# Reading a Nanobody Interface, One Swap at a Time

The surface we study today is a patch on a putative inner membrane protein from *Salmonella enterica*, made of two loop stretches and one face of a helix. The binder covering it is a nanobody. Every structure here is computed, and every outcome is a predicted change in binding rather than a measured one, so whether any of these designs really binds is unknown.

Target sequence: MLSLTPDALNLSGNDFFKFWVSGNQRDKLRAGVYLLGVEDATENKLWCGYALFKTLTLNELVYVSLKNKTNEELSSRAAELIINKLIEYPCNI

Starting nanobody: DVQLQESGGGLVQAGGSLRLSCAASGSVSSMYLIGWWRQAPGKEREFVARILRDGSIKLADSVKGRFTISIDSAENTLALQMNRLKPEDTAVYYCFAVYTAQYWGQGTQVTVSS

Backbone model:
């Protein structure tokens, strides 16, 4: 099994971000679906997005968070890095 | 389910210090986030400080340089050291964690007299 696809188990932040910013449309789409999967599975349980009223604002915040990380910081699982940004927006404040 | 219990609140004069503790029924090190929020009467809850599972710390701008957040792994507790307290720090302080869901403690009252 090729472990470098965006839908592979234990996907690192490095590999996820590489595919997300890739010029290859297939890799970008797969990374986008991965991100949406993490967001959908955790919304209204670990974080809430009701304060986000413009399209792509949440994904832009995640993008900026990952863009500003070093390769060492991105060695963690992609899902954990994504969740770490999303949980800045708690429910019922 | 995670249960969170705060302690250490009380009445203190401006310029004083308090140390809050939060005991958790689950392992603090396994949580995505553990931290502190506060709510003054008639206001919305506001962020104070948090620690992520990777150890990274964030504090609200209003408390930077005065408050320190830490975890005691041996006691499985979260602490908030609050120095140079001001009357505007008066609030109920809530321990907050994100693990399988969001969990809130019952809160501890901190009152800073002028």
């Amino acid at each position: 099994m090729l472990s470098l696809t965006p839908d592979a188990l234990n996907l690192s932040g490095n590999d996820f971000f590489k595919f997300w910013v890739s010029g290859n449309q297939r890799d970008k789409l797969r990374a986008g679906v991965y991100l949406l999967g993490v967001e959908d599975a955790t919304e209204n349980k670990l974080w809430c997005g009701y304060a986000l009223f413009k399209t792509l604002t949440l994904n832009e915040l995640v993008y900026v968070s990952l863009k500003n990380k070093t390769n060492e910081e991105l060695s963690s699982r992609a899902a954990e890095l994504i969740i770490n940004k999303l949980i800045e927006y708690p429910c019922n404040i | 389910d995670v249960q969170l219990q705060e302690s250490g609140g009380g009445l203190v004069q401006a310029g004083g210090s308090l140390r809050l503790s939060c005991a958790a029924s689950g392992s603090v090190s396994s949580m995505y986030l553990i931290g502190w929020w506060r709510q003054a009467p008639g206001k919305e809850r506001e962020f104070v400080a948090r620690i992520l599972r990777d150890g990274s710390i964030k504090l609200a701008d209003s408390v930077k340089g005065r408050f320190t957040i830490s975890i005691d792994s041996a006691e499985n507790t979260l602490a908030l050291q609050m120095n140079r307290l001001k009357p505007e720090d008066t609030a109920v302080y809530y321990c907050f964690a994100v693990y399988t869901a969001q969990y809130w403690g019952q809160g501890t009252q901190v009152t800073v007299s002028s």

On the target, the first loop offers K45, L46 and W47, and the second offers P90, C91 and I93. The helix between them presents E80, I83, N84, I87 and E88. The patch is therefore greasy in the middle, with acidic residues along the helix and exposed backbone in the loops.

The starting binder meets it with all three CDRs. In CDR1, Y32 lies against L46 and I83, and L33 against I87. In CDR2, L52 contacts N84, while R53 and K58 form salt bridges with E80 and E88. In CDR3, F96 covers P90, V98 covers L46, and Q102 reaches the backbone of L46 and C91. Framework residue W37 adds contact with P90 and I93.

Each design below changes the running best, which at first is this starting binder.

## 1. L52Q

Looking at L52Q today, the predicted call is that it does nothing to binding, so the running best stays. Binder residue L52 sits in CDR2, against the target's N84. The glutamine trades that packing for a side-chain hydrogen bond to the backbone of N84, and nearby R50 now contacts E88. A polar contact probably makes up for the lost greasy one.

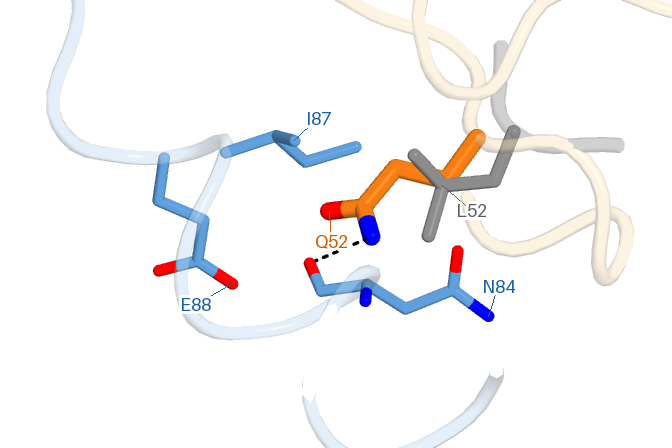
L52Q in close-up, old side chain gray, new one orange, and target residues N84, I87 and E88 blue. In every panel, a dashed line is a polar contact in that particular model; a bond that most other predictions lack is treated as absent in the text.

## 2. D54S

Here's what D54S does to this binder: it is predicted to keep affinity unchanged, and the swap is not carried forward. D54 is also in CDR2, at the rim, where it only grazes the target's N84. The shorter serine makes no steady contact at all. A residue that contributes so little is probably cheap to replace.

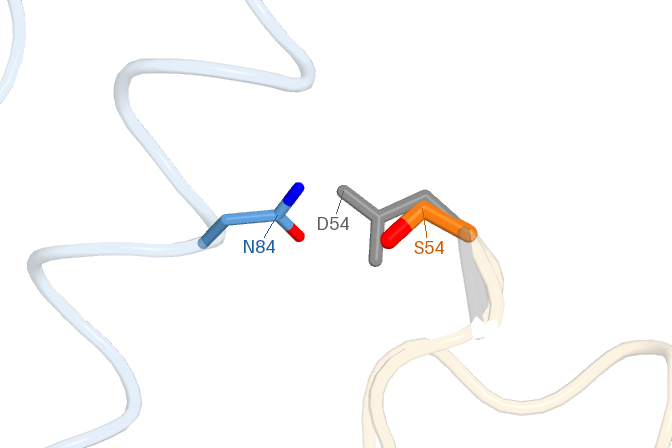
D54S in close-up, with target residue N84.

## 3. V98E

With V98E in place, predicted binding to the target is weaker than for the running best, which stays as it was. V98 belongs to CDR3 and rests on L46, a hydrophobic target residue. The model gives no trustworthy placement for the glutamate, so its contacts can't be read. The likely problem is a longer, charged side chain where a compact, greasy one had been.

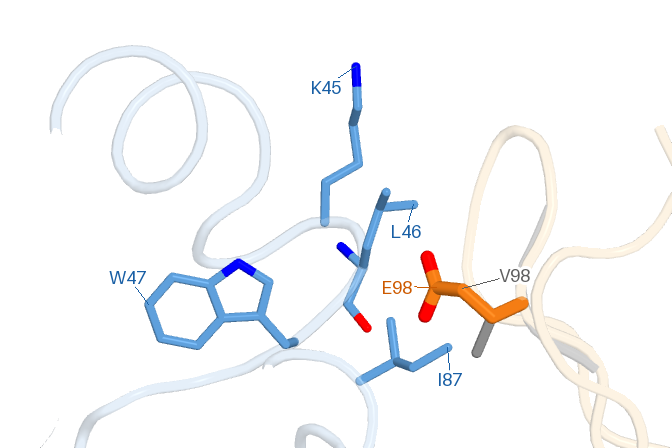
V98E laid onto the earlier design's pose, with target residues K45, L46, W47 and I87.

## 4. Y99W

Under Y99W, the interface with the target is predicted to become neither stronger nor weaker, and the running best is kept. Y99 is near the tip of CDR3, at the fringe of L46. Tryptophan is larger but touches L46 just as lightly. One big aromatic replaces another, and neither seems to find much to hold.

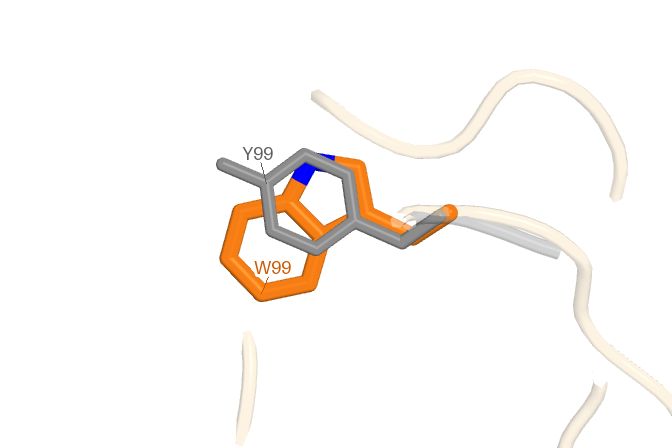
Y99W in close-up, with no target residue close enough to be drawn.

## 5. Y99G and A101G

Looking at Y99G together with A101G, the predicted call is that the pair enhances binding, and both glycines enter the running best. The two positions flank T100 in CDR3, and both had only slight contact with the target, Y99 with L46 and A101 with K45 and L46. Those faint touches survive, and framework residue R45 now contacts I93. Perhaps less bulk lets the loop settle better, but the swaps come together, so neither can claim the gain.

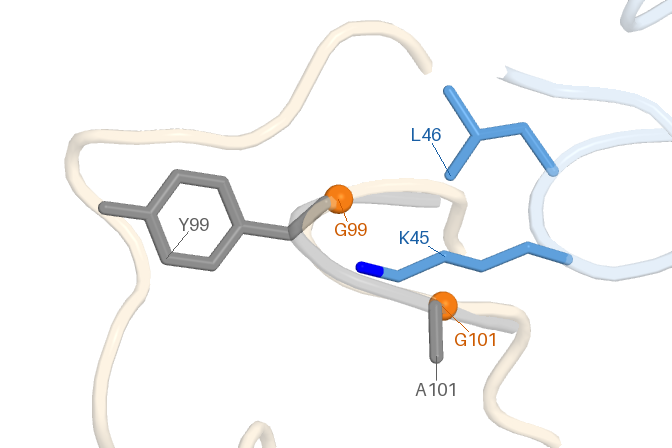
A101G and Y99G in close-up, with target residues K45 and L46.

## 6. F96M

Here's what F96M does to this binder: it is predicted to lower affinity, so F96 stays. This CDR3 phenylalanine lies on the target's P90. Methionine is hydrophobic too, but it hardly reaches the proline, and Q102 loses its packing on L46 as well. The inference is that P90 prefers a flat aromatic ring to a flexible chain.

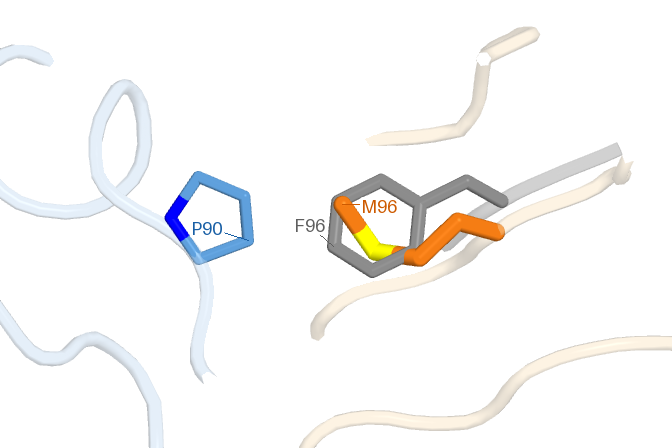
F96M in close-up, with target residue P90.

## 7. L52Q and Q102Y

With L52Q and Q102Y in place, predicted binding to the target is far weaker than for the running best, which is unchanged. Q102, in CDR3, uses its side chain to hydrogen-bond to the backbone of L46 and C91, and it also packs on L46, P90 and C91. Neither new residue is placed with confidence. Since L52Q alone looked neutral on the starting binder, suspicion leans toward the bulkier tyrosine, though this design can't separate the two.

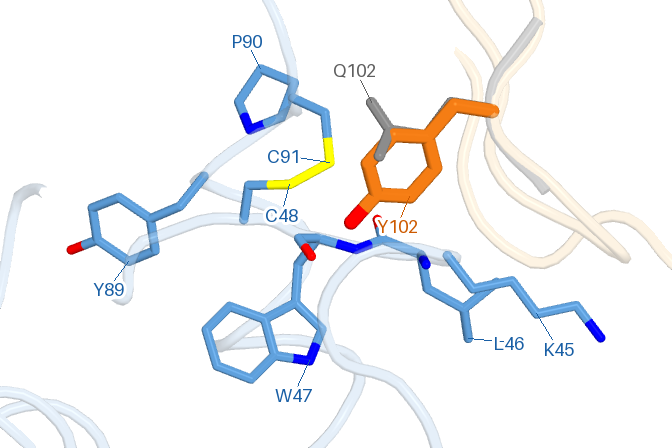
Q102Y laid onto the earlier design's pose, with target residues K45, L46, W47, C48, Y89, P90 and C91.

## 8. L33Y

Under L33Y, the interface with the target is predicted to become stronger, and Y33 joins the running best. L33 is the CDR1 residue that packs on I87 of the target helix. Tyrosine keeps that contact, while R45 lets go of I93. What tyrosine adds is a polar hydroxyl, which may suit this spot, although no hydrogen bond to the target appears.

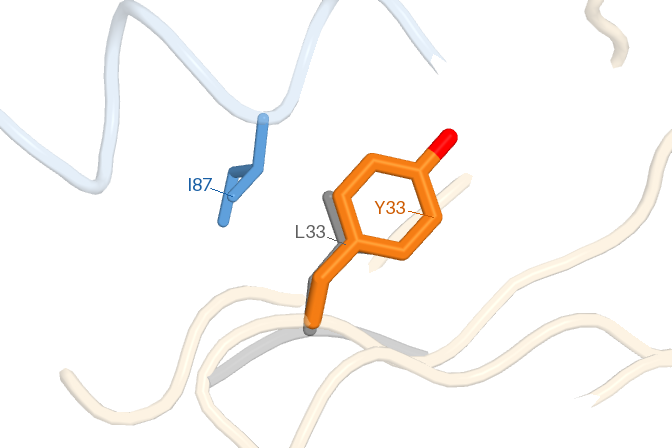
L33Y in close-up, with target residue I87.

## 9. T100D

Looking at T100D, the predicted call is that it does nothing to binding, and T100 is retained. This residue sits between the two CDR3 glycines, lightly touching K45 and L46. The aspartate keeps only the brush with L46. An added negative charge seems to matter little where contact is this thin.

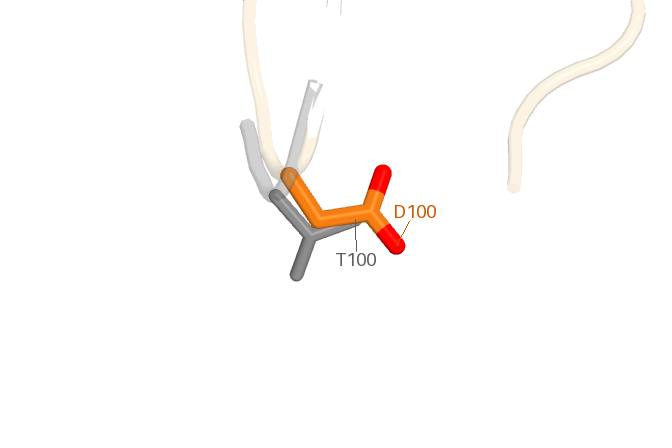
T100D in close-up, with no target residue close enough to be drawn.

## 10. Y33P

Here's what Y33P does to this binder: it is predicted to lower affinity by a wide margin, so Y33 stays. The tyrosine, recently introduced in CDR1, packs on I87. With proline, the model no longer settles on a dependable arrangement. Proline stiffens the backbone and carries no hydroxyl, and either could plausibly hurt here.

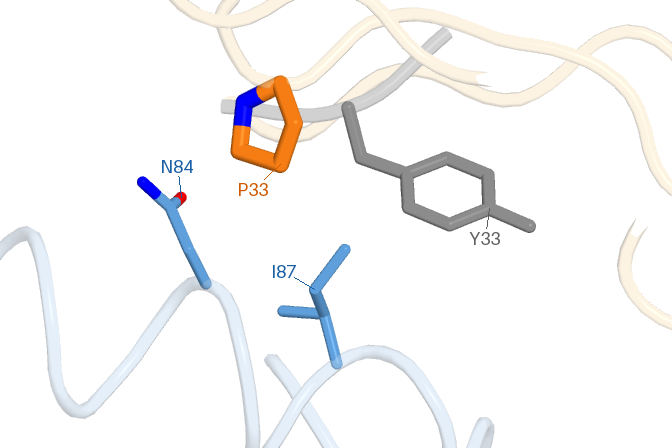
Y33P in close-up, with target residues N84 and I87.

## 11. L52T and F96V

With L52T and F96V in place, predicted binding to the target is far weaker than for the running best, which holds. L52 packs on N84 from CDR2, and F96 on P90 from CDR3. Both replacements are smaller, and neither has a reliable pose. Losing the ring at 96 is a reasonable suspect, given how F96M fared, but the design doesn't isolate it.

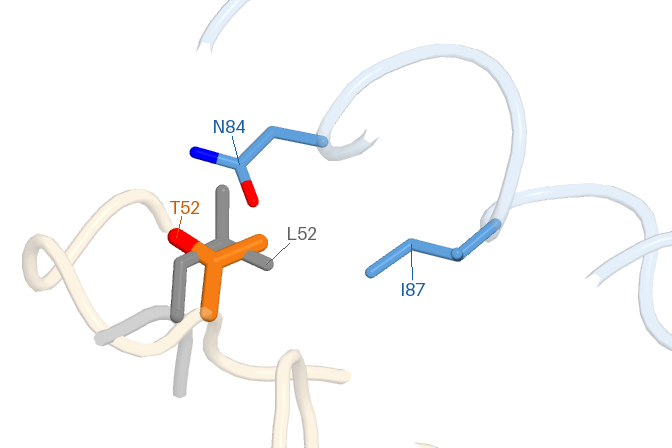
L52T in close-up, with target residues N84 and I87.

## 12. Y33S

Under Y33S, the interface with the target is predicted to become much stronger, and S33 replaces Y33 in the running best. The swap gives up most of the packing on I87, since serine only skims it. Contact count alone would not foretell this. Serine does keep a hydroxyl while shedding the ring, so a small polar residue may simply fit better at this CDR1 position.

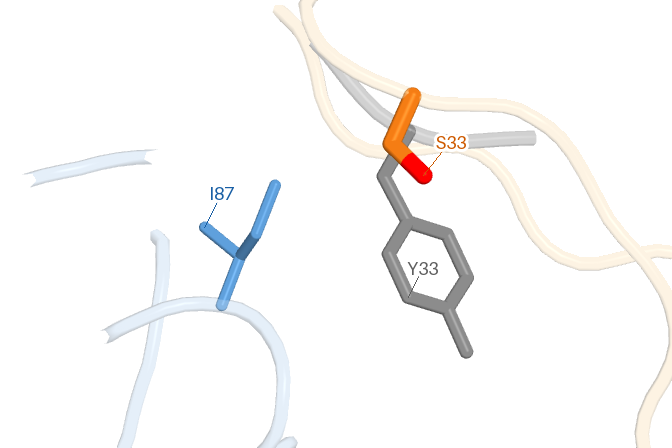
Y33S in close-up, with target residue I87.

## 13. Q102L

Looking at Q102L, the predicted call is that it strongly reduces binding, and Q102 remains. In the current design its side chain hydrogen-bonds to the backbone of K45 and C91, and packs on K45, L46, P90 and C91. Leucine is of similar size but can't form hydrogen bonds through its side chain. That loss probably explains much of the drop, though the leucine's own pose is too uncertain to inspect.

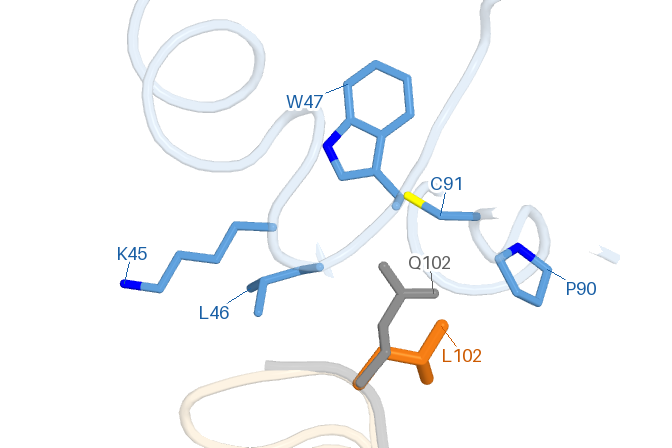
Q102L laid onto the earlier design's pose, with target residues K45, L46, W47, P90 and C91.

## 14. Y32K

Here's what Y32K does to this binder: it is predicted to keep affinity unchanged, so the running best keeps its tyrosine. Y32, in CDR1, packs on L46 and I83. Lysine holds on to L46 but drops I83, and the salt bridge between the binder's R53 and the target's E80 disappears. A new positive charge near that acidic residue might offset the losses, though no direct contact shows it.

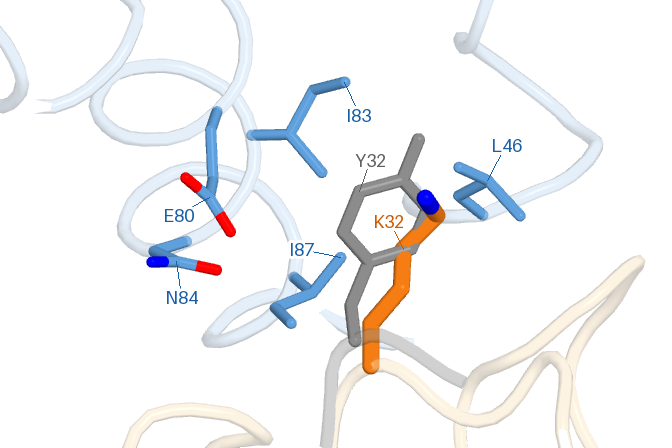
Y32K in close-up, with target residues L46, E80, I83, N84 and I87.

## 15. T100D

With T100D in place, now beside S33 rather than Y33, predicted binding to the target is about the same as for the running best. T100 is again left alone. Both the threonine and the aspartate make only glancing contact with K45 and L46. The change in CDR1 does not alter the verdict, in keeping with a position at the edge of the interface.

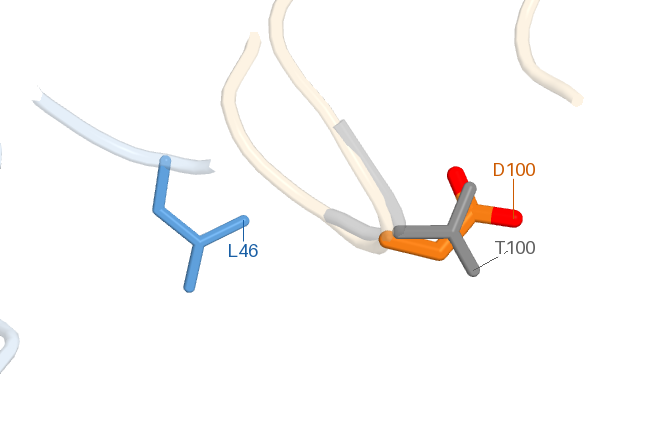
T100D in close-up, with target residue L46.

## 16. Q102A

Under Q102A, the interface with the target is predicted to become much weaker, and Q102 stays. Alanine still packs on L46, and its backbone hydrogen-bonds to the backbone of K45. Gone are the side-chain hydrogen bonds to K45 and C91 and the packing on P90 and C91. Y32 also shifts from L46 to E80. The short alanine side chain probably can't do the glutamine's work.

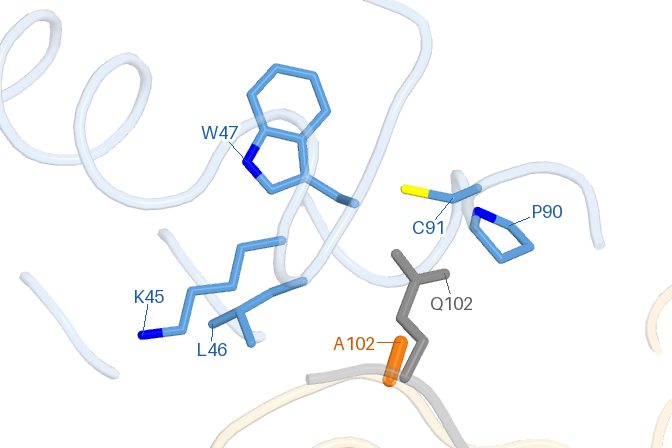
Q102A in close-up, with target residues K45, L46, W47, P90 and C91.

## 17. S33M and G99Y

Looking at S33M together with G99Y, the predicted call is that the pair greatly reduces binding, and neither is kept. M33 actually gains packing on I87, while Y99 touches L46 as faintly as the glycine did. The contacts don't explain the fall. Both swaps add bulk at positions where smaller residues had come in with gains, but the blame can't be divided.

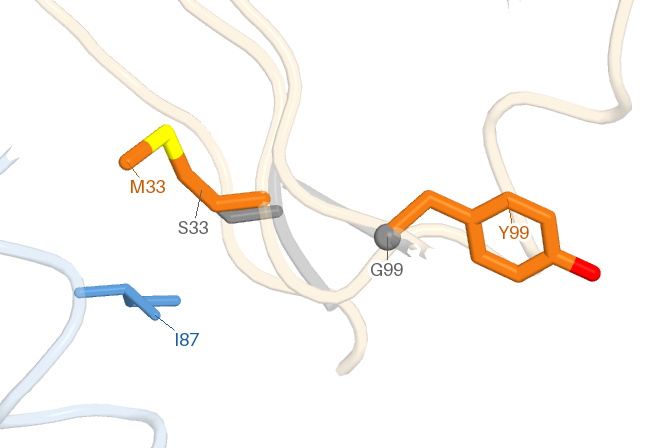
S33M and G99Y in close-up, with target residue I87.

## 18. V98M

Here's what V98M does to this binder: it is predicted to lower affinity sharply, so V98 is retained. The valine now packs on both L46 and I87. Methionine is hydrophobic as well, yet it has no confidently modelled position. Its greater length may be the trouble, which would suggest that this spot wants something compact as well as greasy.

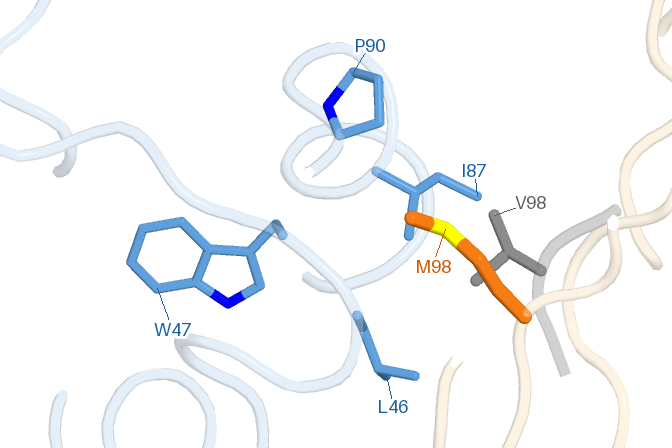
V98M in close-up, with target residues L46, W47, I87 and P90.

## 19. S33V and L52F

With S33V and L52F in place, predicted binding to the target is far weaker than for the running best, which stands. S33 skims I87, and L52 packs on N84. Both replacements are hydrophobic, and neither can be placed reliably. Valine removes the hydroxyl at 33 and phenylalanine adds bulk at 52, but nothing here says which matters more.

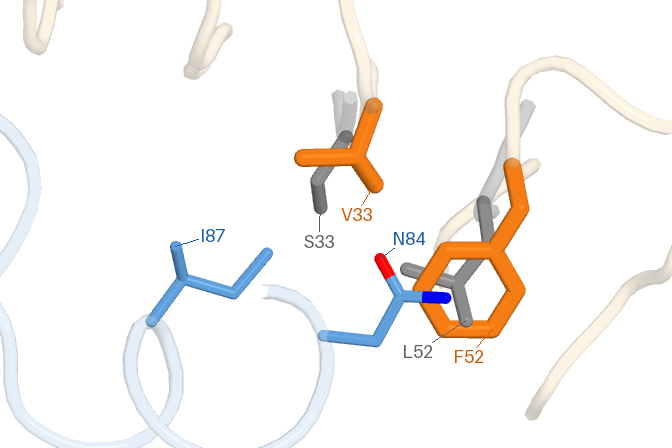
L52F and S33V in close-up, with target residues N84 and I87.

## The final design

The overall best is the starting binder with L33S, Y99G and A101G, and its predicted binding is far stronger than the start's.

Final nanobody: DVQLQESGGGLVQAGGSLRLSCAASGSVSSMYSIGWWRQAPGKEREFVARILRDGSIKLADSVKGRFTISIDSAENTLALQMNRLKPEDTAVYYCFAVGTGQYWGQGTQVTVSS

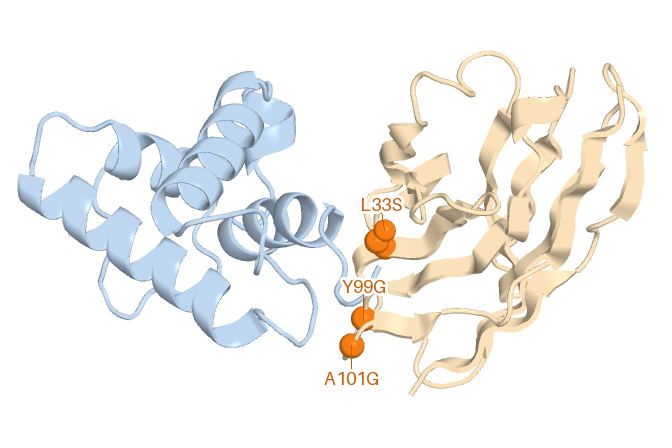
The whole final complex, target pale blue and binder pale orange, with the side chains that differ from the start as orange spheres.

## What this target wants from a binder

The predictions favor a CDR3 that does three jobs. Position 102 wants glutamine, whose side chain reaches the loop backbone at K45 and C91; leucine and alanine each cost a great deal, and tyrosine failed alongside L52Q. Position 98 wants a compact hydrophobic residue against L46 and I87, not a charged or longer one. Position 96 wants an aromatic ring on P90: methionine was worse, and valine failed in company with L52T.

In CDR1, position 33 favors a small polar residue. Serine beat tyrosine, which beat leucine, while proline did badly; methionine and valine failed only in pairs. Filling the space over I87 is therefore not a goal in itself.

Glycines at 99 and 101 are favored as a pair, with their separate shares unknown. Positions 32, 54 and 100 tolerated the swaps tried. Position 52 accepted glutamine on the starting binder, but its other swaps came only in failing pairs.

W37 and W104 pack on P90 and I93, while R53 and K58 pair with acidic E80 and E88. None of these four was swapped, so keeping them is sensible caution rather than a tested lesson.